# Substitutions in a nanobody directed at a Nocardioides PqqD family protein

The target was a PqqD family protein from Nocardioides, and the sequence used may represent one domain of it. The site of interest comprised a strand, the loop leading into it and neighbouring helices, which together presented mostly nonpolar side chains and several acidic ones.

Target sequence: MTTYAIADDIAWVSREELDAGGLPVAYVAPLPHGPAVVLEGSACLVWLLVAQGGTLEEIVEEAAELAGLAPSEVAADVEVLLTDLVAMGVVRTQ

The binder was a nanobody (VHH) of 123 residues, with three variable loops, CDR1 to CDR3, on a supporting framework.

Starting design: QVQLVESGGGLAKPGGSLRLSCVATGTIPSIISMGWYRQAPGKDRELVAEITSSGTITYADSVKGRFTISRDDAKNAVYLQMSDLKSEDTAVYYCNIWLLPIHGPFGYLHEYWGQGTRVTVSS

Backbone model:
Amino acid sequence: MTTYAIADDIAWVSREELDAGGLPVAYVAPLPHGPAVVLEGSACLVWLLVAQGGTLEEIVEEAAELAGLAPSEVAADVEVLLTDLVAMGVVRTQ
Amino acid sequence: QVQLVESGGGLAKPGGSLRLSCVATGTIPSIISMGWYRQAPGKDRELVAEITSSGTITYADSVKGRFTISRDDAKNAVYLQMSDLKSEDTAVYYCNIWLLPIHGPFGYLHEYWGQGTRVTVSS
């Protein structure tokens, strides 16, 4: 069973709007000078779920709940996003 | 996946000219900005020039009036016309682009770098 987690040597911070109603954002970069990734809105939420660690199914279920959608409605898009993040080296599978 | 191919570097004399090219290949989502950075030995990488999808252009003070950035959206390419070259322009020049992939409700900004092309300005 494959789990996802933040890869080694990744710097990141997240910012969530509390009063202004803006979208959450995560700024992510491999150290020391890797290419940056900026994850906004729903993508930031998926990043935060990855930071907790989990299987694809767990991440899909949580992402769907946060979006008010069925897991089947977001599963393919979550998987493609995670695949992209793994290919960029900011997320690892274990 | 996206790859950047830089070309046009090489040796120039002071006062000479070079034109750098960078072409993005692969499956290319929306491009937010394209630009050039440079790194001389022992120094930090610094911005040279950037052009956004809206057409906003930024130059480093050290190159204003001498360098011109342009883009060709049909080819997913960015160019740097370098004129009145100086010894302090000697560096490895890196193409940099920011892409916006979108997968359903999940969009993100991702930076890509070229492998670099060396520019040497010496008599």

Residues were numbered sequentially along each chain, not by an antibody scheme. Each design was made from, and compared with, the best one up to that point, called the working design. All structures and binding effects were computed estimates, and experiments would be needed to confirm them.

Design 1. Alanine in place of His103, in the binder's CDR3, left predicted affinity about the same. The starting design had no reliable modelled position on the target, so the role of its histidine could not be read, and in the variant Ala103 made no consistent contact. Trading a polar ring for a methyl group brought no evident benefit in this background, and the starting sequence remained the working design.

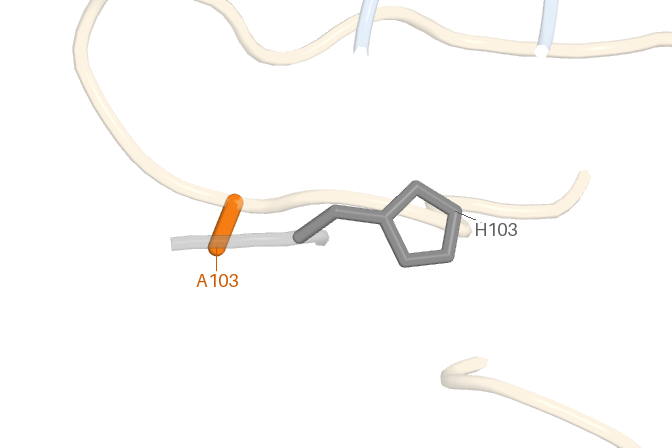
Alanine in place of His103, with the old binder laid onto the new pose, the old side chain gray and the new one orange; target residues, blue in these close-ups, are too distant to be drawn here. Here and below, any dashes link polar atoms that lie close in one sampled model; a bond that most other predictions lack is treated as absent in the text.

Design 2. With proline in place of Tyr108 and valine in place of Leu109, both in CDR3, the binder scored below the working design. Neither version could be placed on the target with confidence, so contacts offered no explanation. Proline removes a backbone hydrogen-bond donor and valine branches close to the backbone, so either might have altered the shape of the loop. Neither was kept.

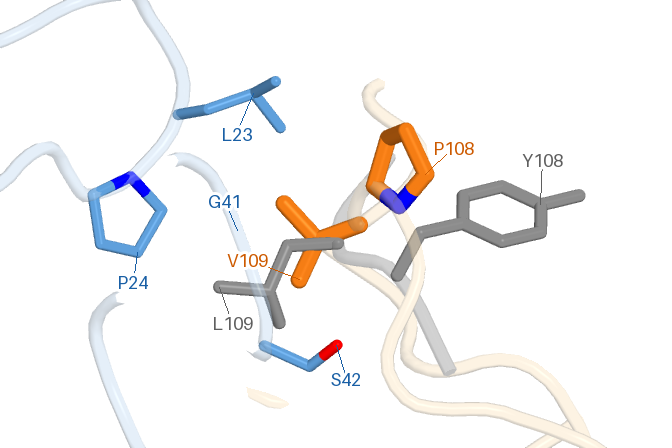
Proline in place of Tyr108 and valine in place of Leu109, with the old binder laid onto the new pose beside target Leu23, Pro24, Gly41 and Ser42.

Design 3. Phenylalanine in place of Tyr108, together with isoleucine in place of Leu109, was predicted to diminish binding. Both substitutions were conservative, the first removing a hydroxyl and the second moving a branch point. No dependable pose emerged to show which mattered, and the pair was discarded.

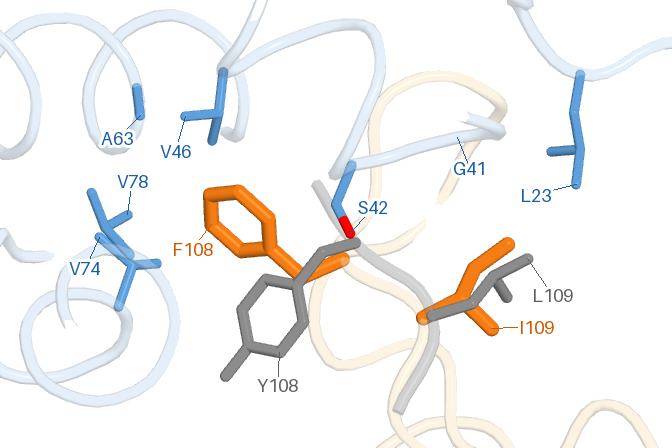
Phenylalanine in place of Tyr108 and isoleucine in place of Leu109, with the old binder laid onto the new pose among target residues including Leu23, Ser42, Val46 and Val78.

Design 4. Arginine in place of Tyr108 and phenylalanine in place of Leu109 decreased predicted affinity. A positive charge and an aromatic ring might seem suited to an acidic, partly nonpolar site, but the binder's placement stayed uncertain and the cause of the decrease was unresolved. The working design was unchanged.

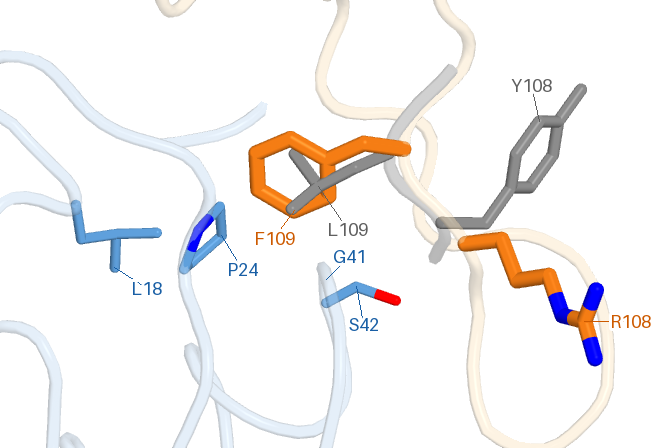
Arginine in place of Tyr108 and phenylalanine in place of Leu109, with the old binder laid onto the new pose near target Leu18, Pro24, Gly41 and Ser42.

Design 5. Histidine in place of Gly107, combined with glutamate in place of Tyr108, was predicted to be harmful. There were again no trustworthy contacts to compare. Losing the flexibility of glycine in CDR3 and adding negative charge against an acidic target were both plausible causes, and the pair was dropped.

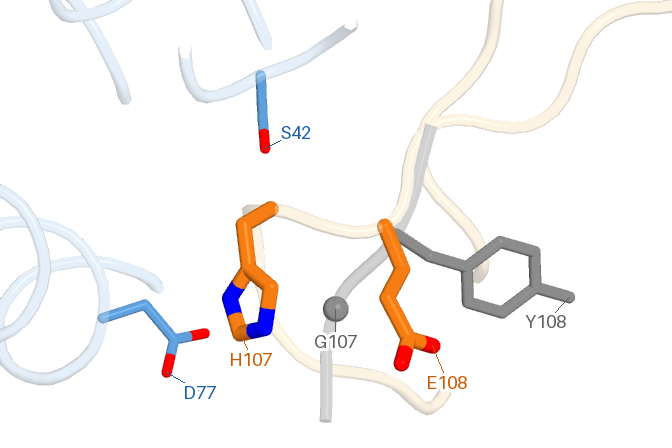
Histidine in place of Gly107 and glutamate in place of Tyr108, with the old binder laid onto the new pose next to target Ser42 and Asp77.

Design 6. The variant with alanine in place of Glu111, in CDR3, scored below the working design and was not retained. Its pose was as uncertain as its parent's, leaving the result without a structural explanation. It did suggest that removing negative charge from the binder was not in itself enough to suit this acidic target.

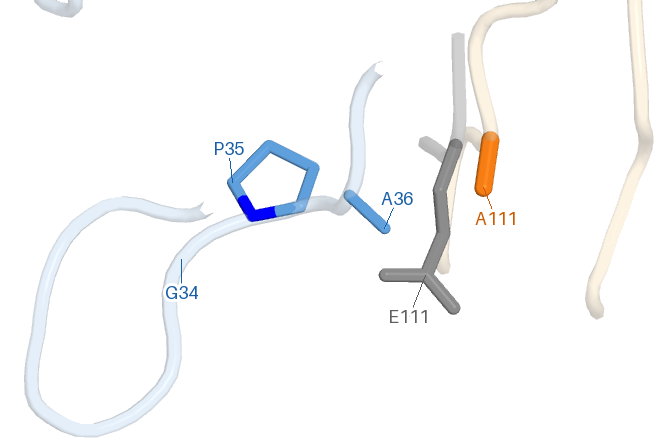
Alanine in place of Glu111, with target Gly34, Pro35 and Ala36.

Design 7. Aspartate in place of Thr58 in CDR2 and valine in place of Pro101 in CDR3 greatly increased predicted affinity. The binder now took up a well-defined position, although Asp58 had no persistent contact with the target and Val101 only grazed target Asp84. So little direct contact did not account for so large a gain. Replacing the rigid proline may have let CDR3 adopt a shape that fitted the site, but neither substitution was tested alone. Both were carried forward in the new working design.

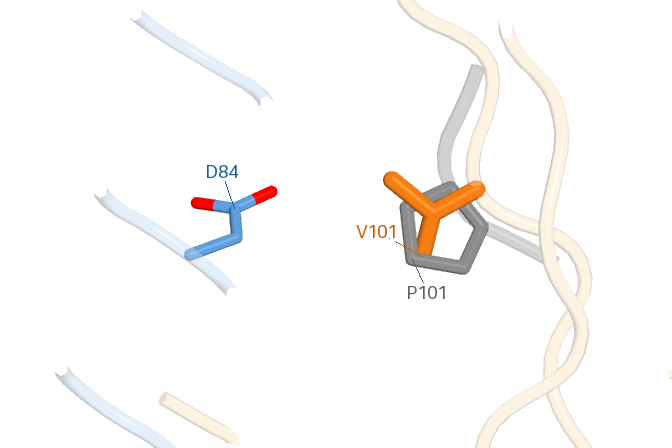
Valine in place of Pro101, with target Asp84.

Design 8. Alanine in place of His110 and lysine in place of Tyr112, both in CDR3, were predicted to boost binding. His110 had rested against target Val37 and Met88, whereas Ala110 made only light contact with Ala36 and Met88. Neither tyrosine nor lysine at position 112 engaged the target consistently. A small nonpolar side chain may have fitted this hydrophobic patch more easily than a polar ring, or the lysine may have added long-range attraction to the acidic target. Their contributions could not be separated, and both entered the working design.

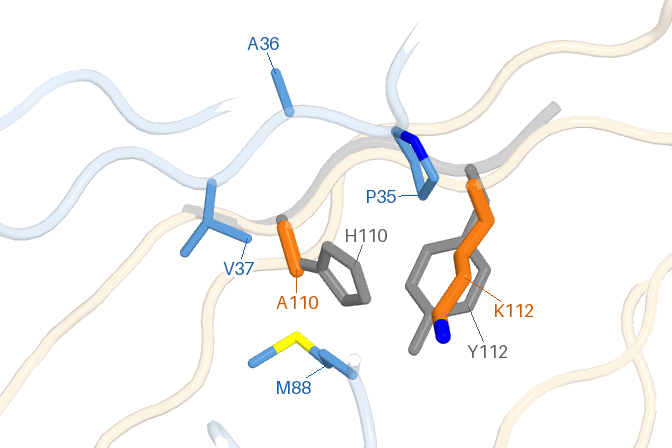
Alanine in place of His110 and lysine in place of Tyr112, with target Pro35, Ala36, Val37 and Met88.

Design 9. With lysine in place of Tyr108, predicted affinity decreased sharply. In the working design, the tyrosine lay against target Leu39, Leu81, Asp84 and Met88 and formed a hydrogen bond to Asp84, bridging the strand and a helix. The lysine variant had no reliable pose and was rejected. Lysine could in principle have paired with Asp84, but its flexible, charged chain was probably a poor replacement for a ring among leucines and methionine.

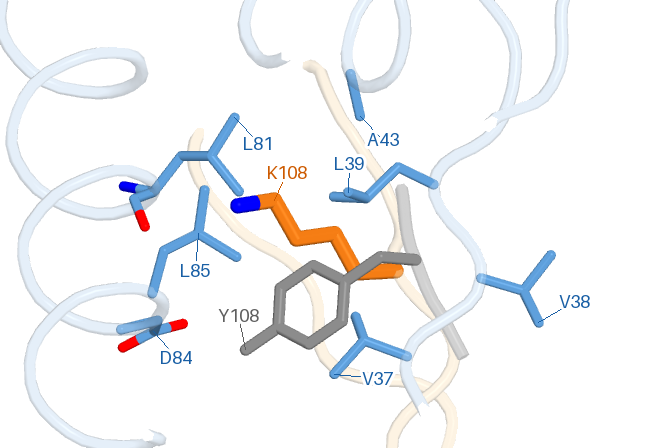
Lysine in place of Tyr108, laid onto the earlier design's pose with target residues including Leu39, Leu81 and Asp84.

Design 10. Arginine in place of both His103 and Tyr108 gave a binder that scored far below the working design. His103 had contacted target Val80 and, like Tyr108, had hydrogen-bonded to Asp84. With both of these partners of Asp84 replaced, the complex was no longer well defined, despite the complementary charge of the arginines. Shape and hydrogen-bond geometry appeared to matter more than charge, although this pair did not reveal the separate cost of changing His103. Both original residues were retained.

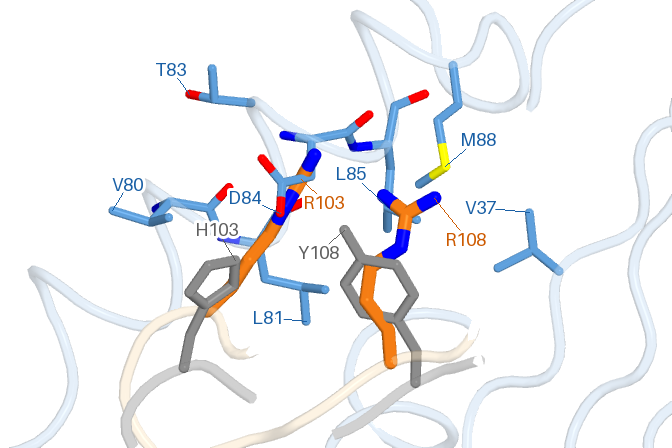
Arginine in place of His103 and Tyr108, laid onto the earlier design's pose with target residues including Val80, Leu81, Asp84 and Met88.

Design 11. Threonine in place of Tyr108 and isoleucine in place of Leu109 were predicted to be very harmful. Leu109 had lain against target Val38 and shared a backbone hydrogen bond with it, while the variant could not be positioned reliably. Isoleucine can in principle make the same backbone bond, whereas threonine keeps a hydroxyl but lacks the reach and broad surface of tyrosine. Position 108 was therefore the likelier source of the loss, though a cost from isoleucine was not excluded. The pair was set aside.

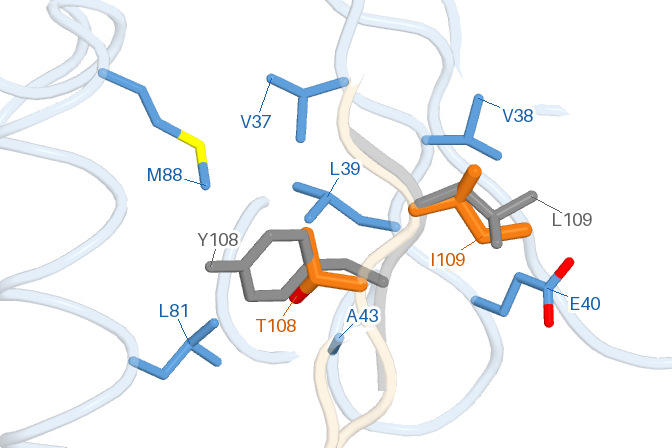
Threonine in place of Tyr108 and isoleucine in place of Leu109, with target residues including Val38, Leu39, Leu81 and Met88.

Design 12. Arginine in place of Tyr108, this time alone, was predicted to diminish binding severely. The defined pose, with the tyrosine seated between strand and helix, gave way to an uncertain one. This substitution was thus sufficient for a large loss even with His103 intact, and it was not kept. The flat guanidinium group can donate hydrogen bonds, but burying its charge beside target Leu39 and Leu81 was probably costly.

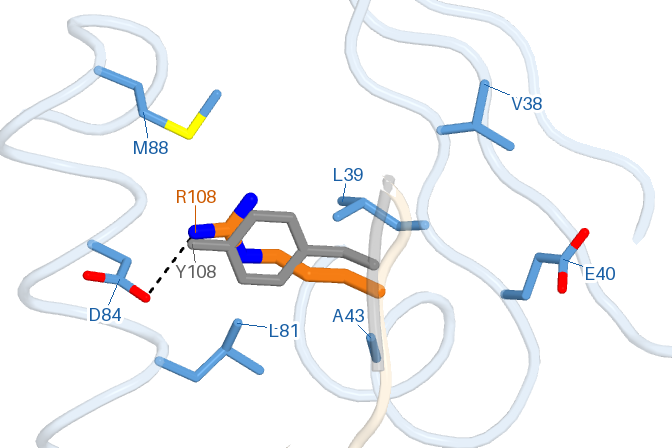
Arginine in place of Tyr108, with target residues including Leu39, Glu40, Leu81, Asp84 and Met88.

Design 13. The binder with histidine in place of Tyr108 scored far below the working design, and no dependable pose remained. Histidine is aromatic and can form hydrogen bonds, but it is shorter and more polar than tyrosine. It presumably could not both cover the nonpolar patch and reach target Asp84. Tyrosine stayed in place.

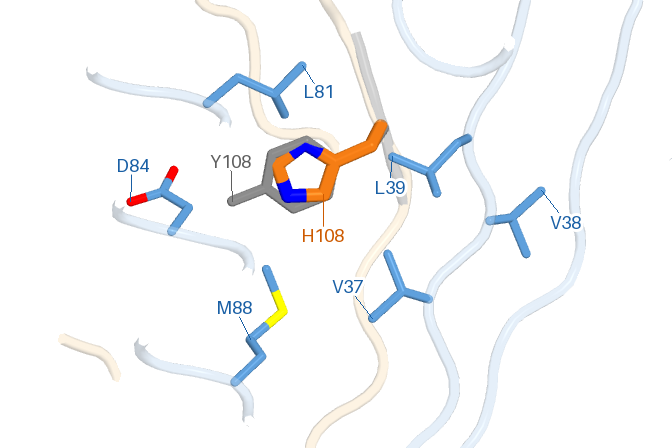
Histidine in place of Tyr108, with target Val37, Val38, Leu39, Leu81, Asp84 and Met88.

Design 14. Proline in place of Gly104, in CDR3, and glutamate in place of Tyr108 produced a large decrease in predicted affinity. Gly104 had only brushed target Asp77, and the variant's contacts could not be assigned. In the earlier pose, glutamate would have brought a negative charge into nonpolar surroundings next to Asp84, while proline may have restricted the turn of the loop. Either could have contributed, and both were discarded.

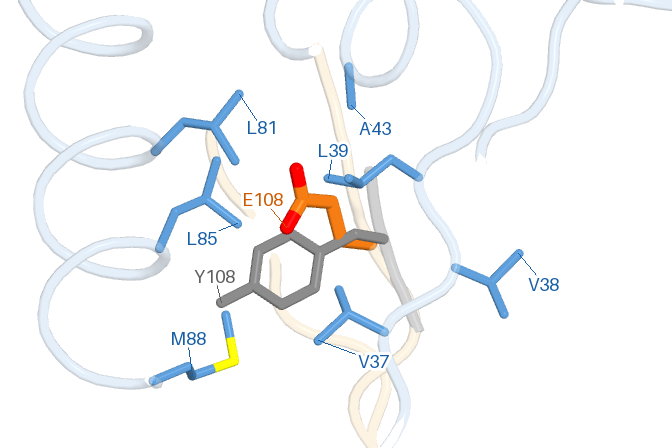
Glutamate in place of Tyr108, laid onto the earlier design's pose with target residues including Leu39, Ala43, Leu81 and Met88.

Design 15. Glutamate in place of Tyr108, now with aspartate in place of Glu111, was predicted to be strongly harmful. Glu111 had sat against target Pro35 and Ala36, making a backbone-to-backbone hydrogen bond with Ala36 and also reaching that residue's backbone with its side chain. The variant lacked a settled position. The shorter aspartate may have fallen short of Ala36, but the loss of Tyr108 could have explained the result by itself. The working design was retained.

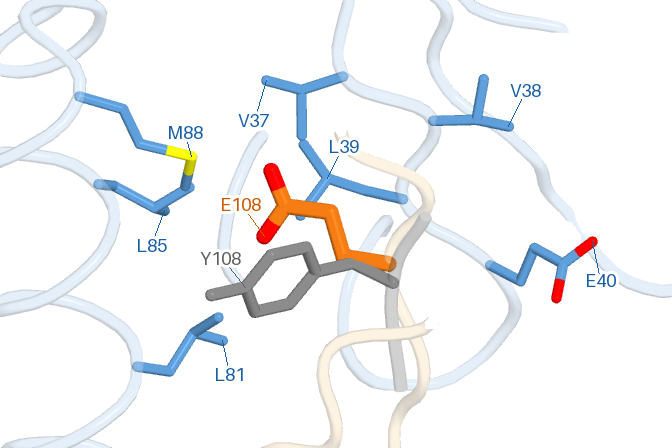
Glutamate in place of Tyr108, laid onto the earlier design's pose with target residues including Leu39, Glu40, Leu81 and Met88.

Design 16. With phenylalanine in place of Trp98 and serine in place of Pro105, both in CDR3, the binder scored far below the working design. Trp98 had covered target Ala36 and Val38, and Pro105 had rested on Asp77. The variant could not be placed with confidence even though Tyr108 was present. A smaller ring may have covered less of the nonpolar surface, and serine may have loosened the loop, but the two effects were not distinguished. Neither substitution was adopted.

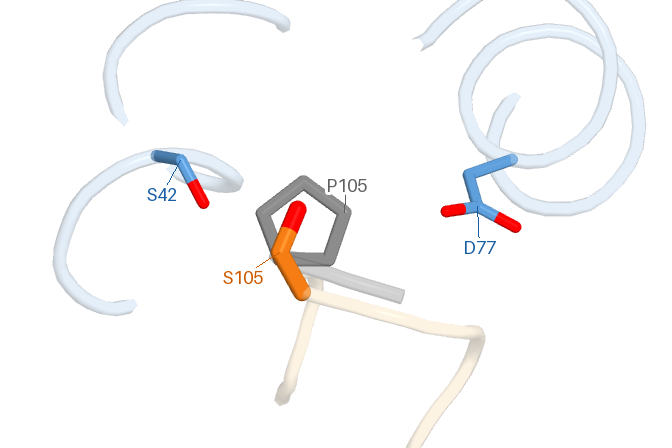
Serine in place of Pro105, with target Ser42 and Asp77.

Design 17. Aspartate in place of Ile32, in CDR1, increased predicted affinity. Neither side chain made lasting contact with the target, and elsewhere the binder's Leu109 lost its packing against target Val38 while keeping the backbone hydrogen bond. The contacts therefore did not explain the gain, although an indirect effect on the conformation of CDR3 was possible. The substitution was kept.

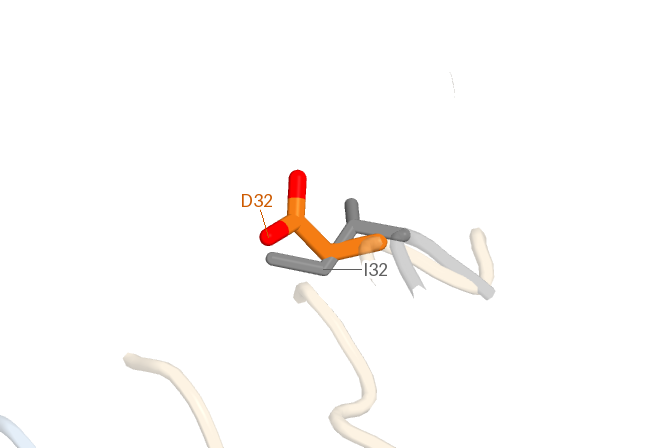
Aspartate in place of Ile32, with no target residue near enough to be drawn.

Design 17 was the best overall and scored far above the starting design, with a confidently predicted interface. It carried aspartate in place of both Ile32 and Thr58, valine in place of Pro101, alanine in place of His110 and lysine in place of Tyr112.

Final design: QVQLVESGGGLAKPGGSLRLSCVATGTIPSIDSMGWYRQAPGKDRELVAEITSSGTIDYADSVKGRFTISRDDAKNAVYLQMSDLKSEDTAVYYCNIWLLVIHGPFGYLAEKWGQGTRVTVSS

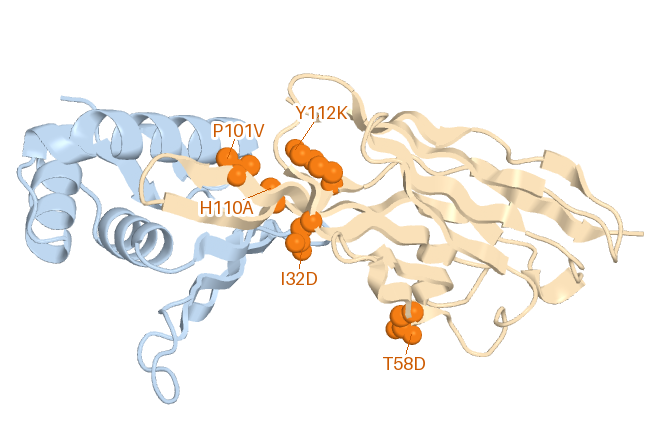
The whole final complex, with the target pale blue, the binder pale orange and the side chains that differ from the start shown as orange spheres.

The predictions favored an interface carried almost entirely by CDR3, through residues present from the start. The backbones of binder Gly107, Leu109 and Glu111 hydrogen-bonded to those of target Glu40, Val38 and Ala36, respectively, in the manner of paired strands. Beside this pairing, the binder's Phe106 sat among target Ser42, Ala43, Val46, Asp77, Val78 and Leu81, and its Tyr108 contacted Val37, Leu39, Leu81 and Met88 while hydrogen-bonding to Asp84. On the helical side, binder His103 met Val80 and also bonded to Asp84, and Pro105 rested on Asp77. On the other side, binder Trp98 covered target Ala36 and Val38, and the framework residue Trp113 lay against Pro35.

The favored binder thus had a backbone able to pair along positions 107 to 111 and, most clearly, tyrosine at 108. The modelled contacts also supported large aromatic side chains at 98 and 106, a hydrogen-bonding residue at 103 and glutamate at 111, although none was varied alone once the pose was defined. The predicted gains came from positions at the edge of the interface or outside it, with aspartate at 32 tested singly and the others only in pairs. The main change to avoid was a charged or smaller residue at 108, even a positive one that seemed to complement the target's Asp84, and the predictions likewise argued against the joint loss of Trp98 and Pro105.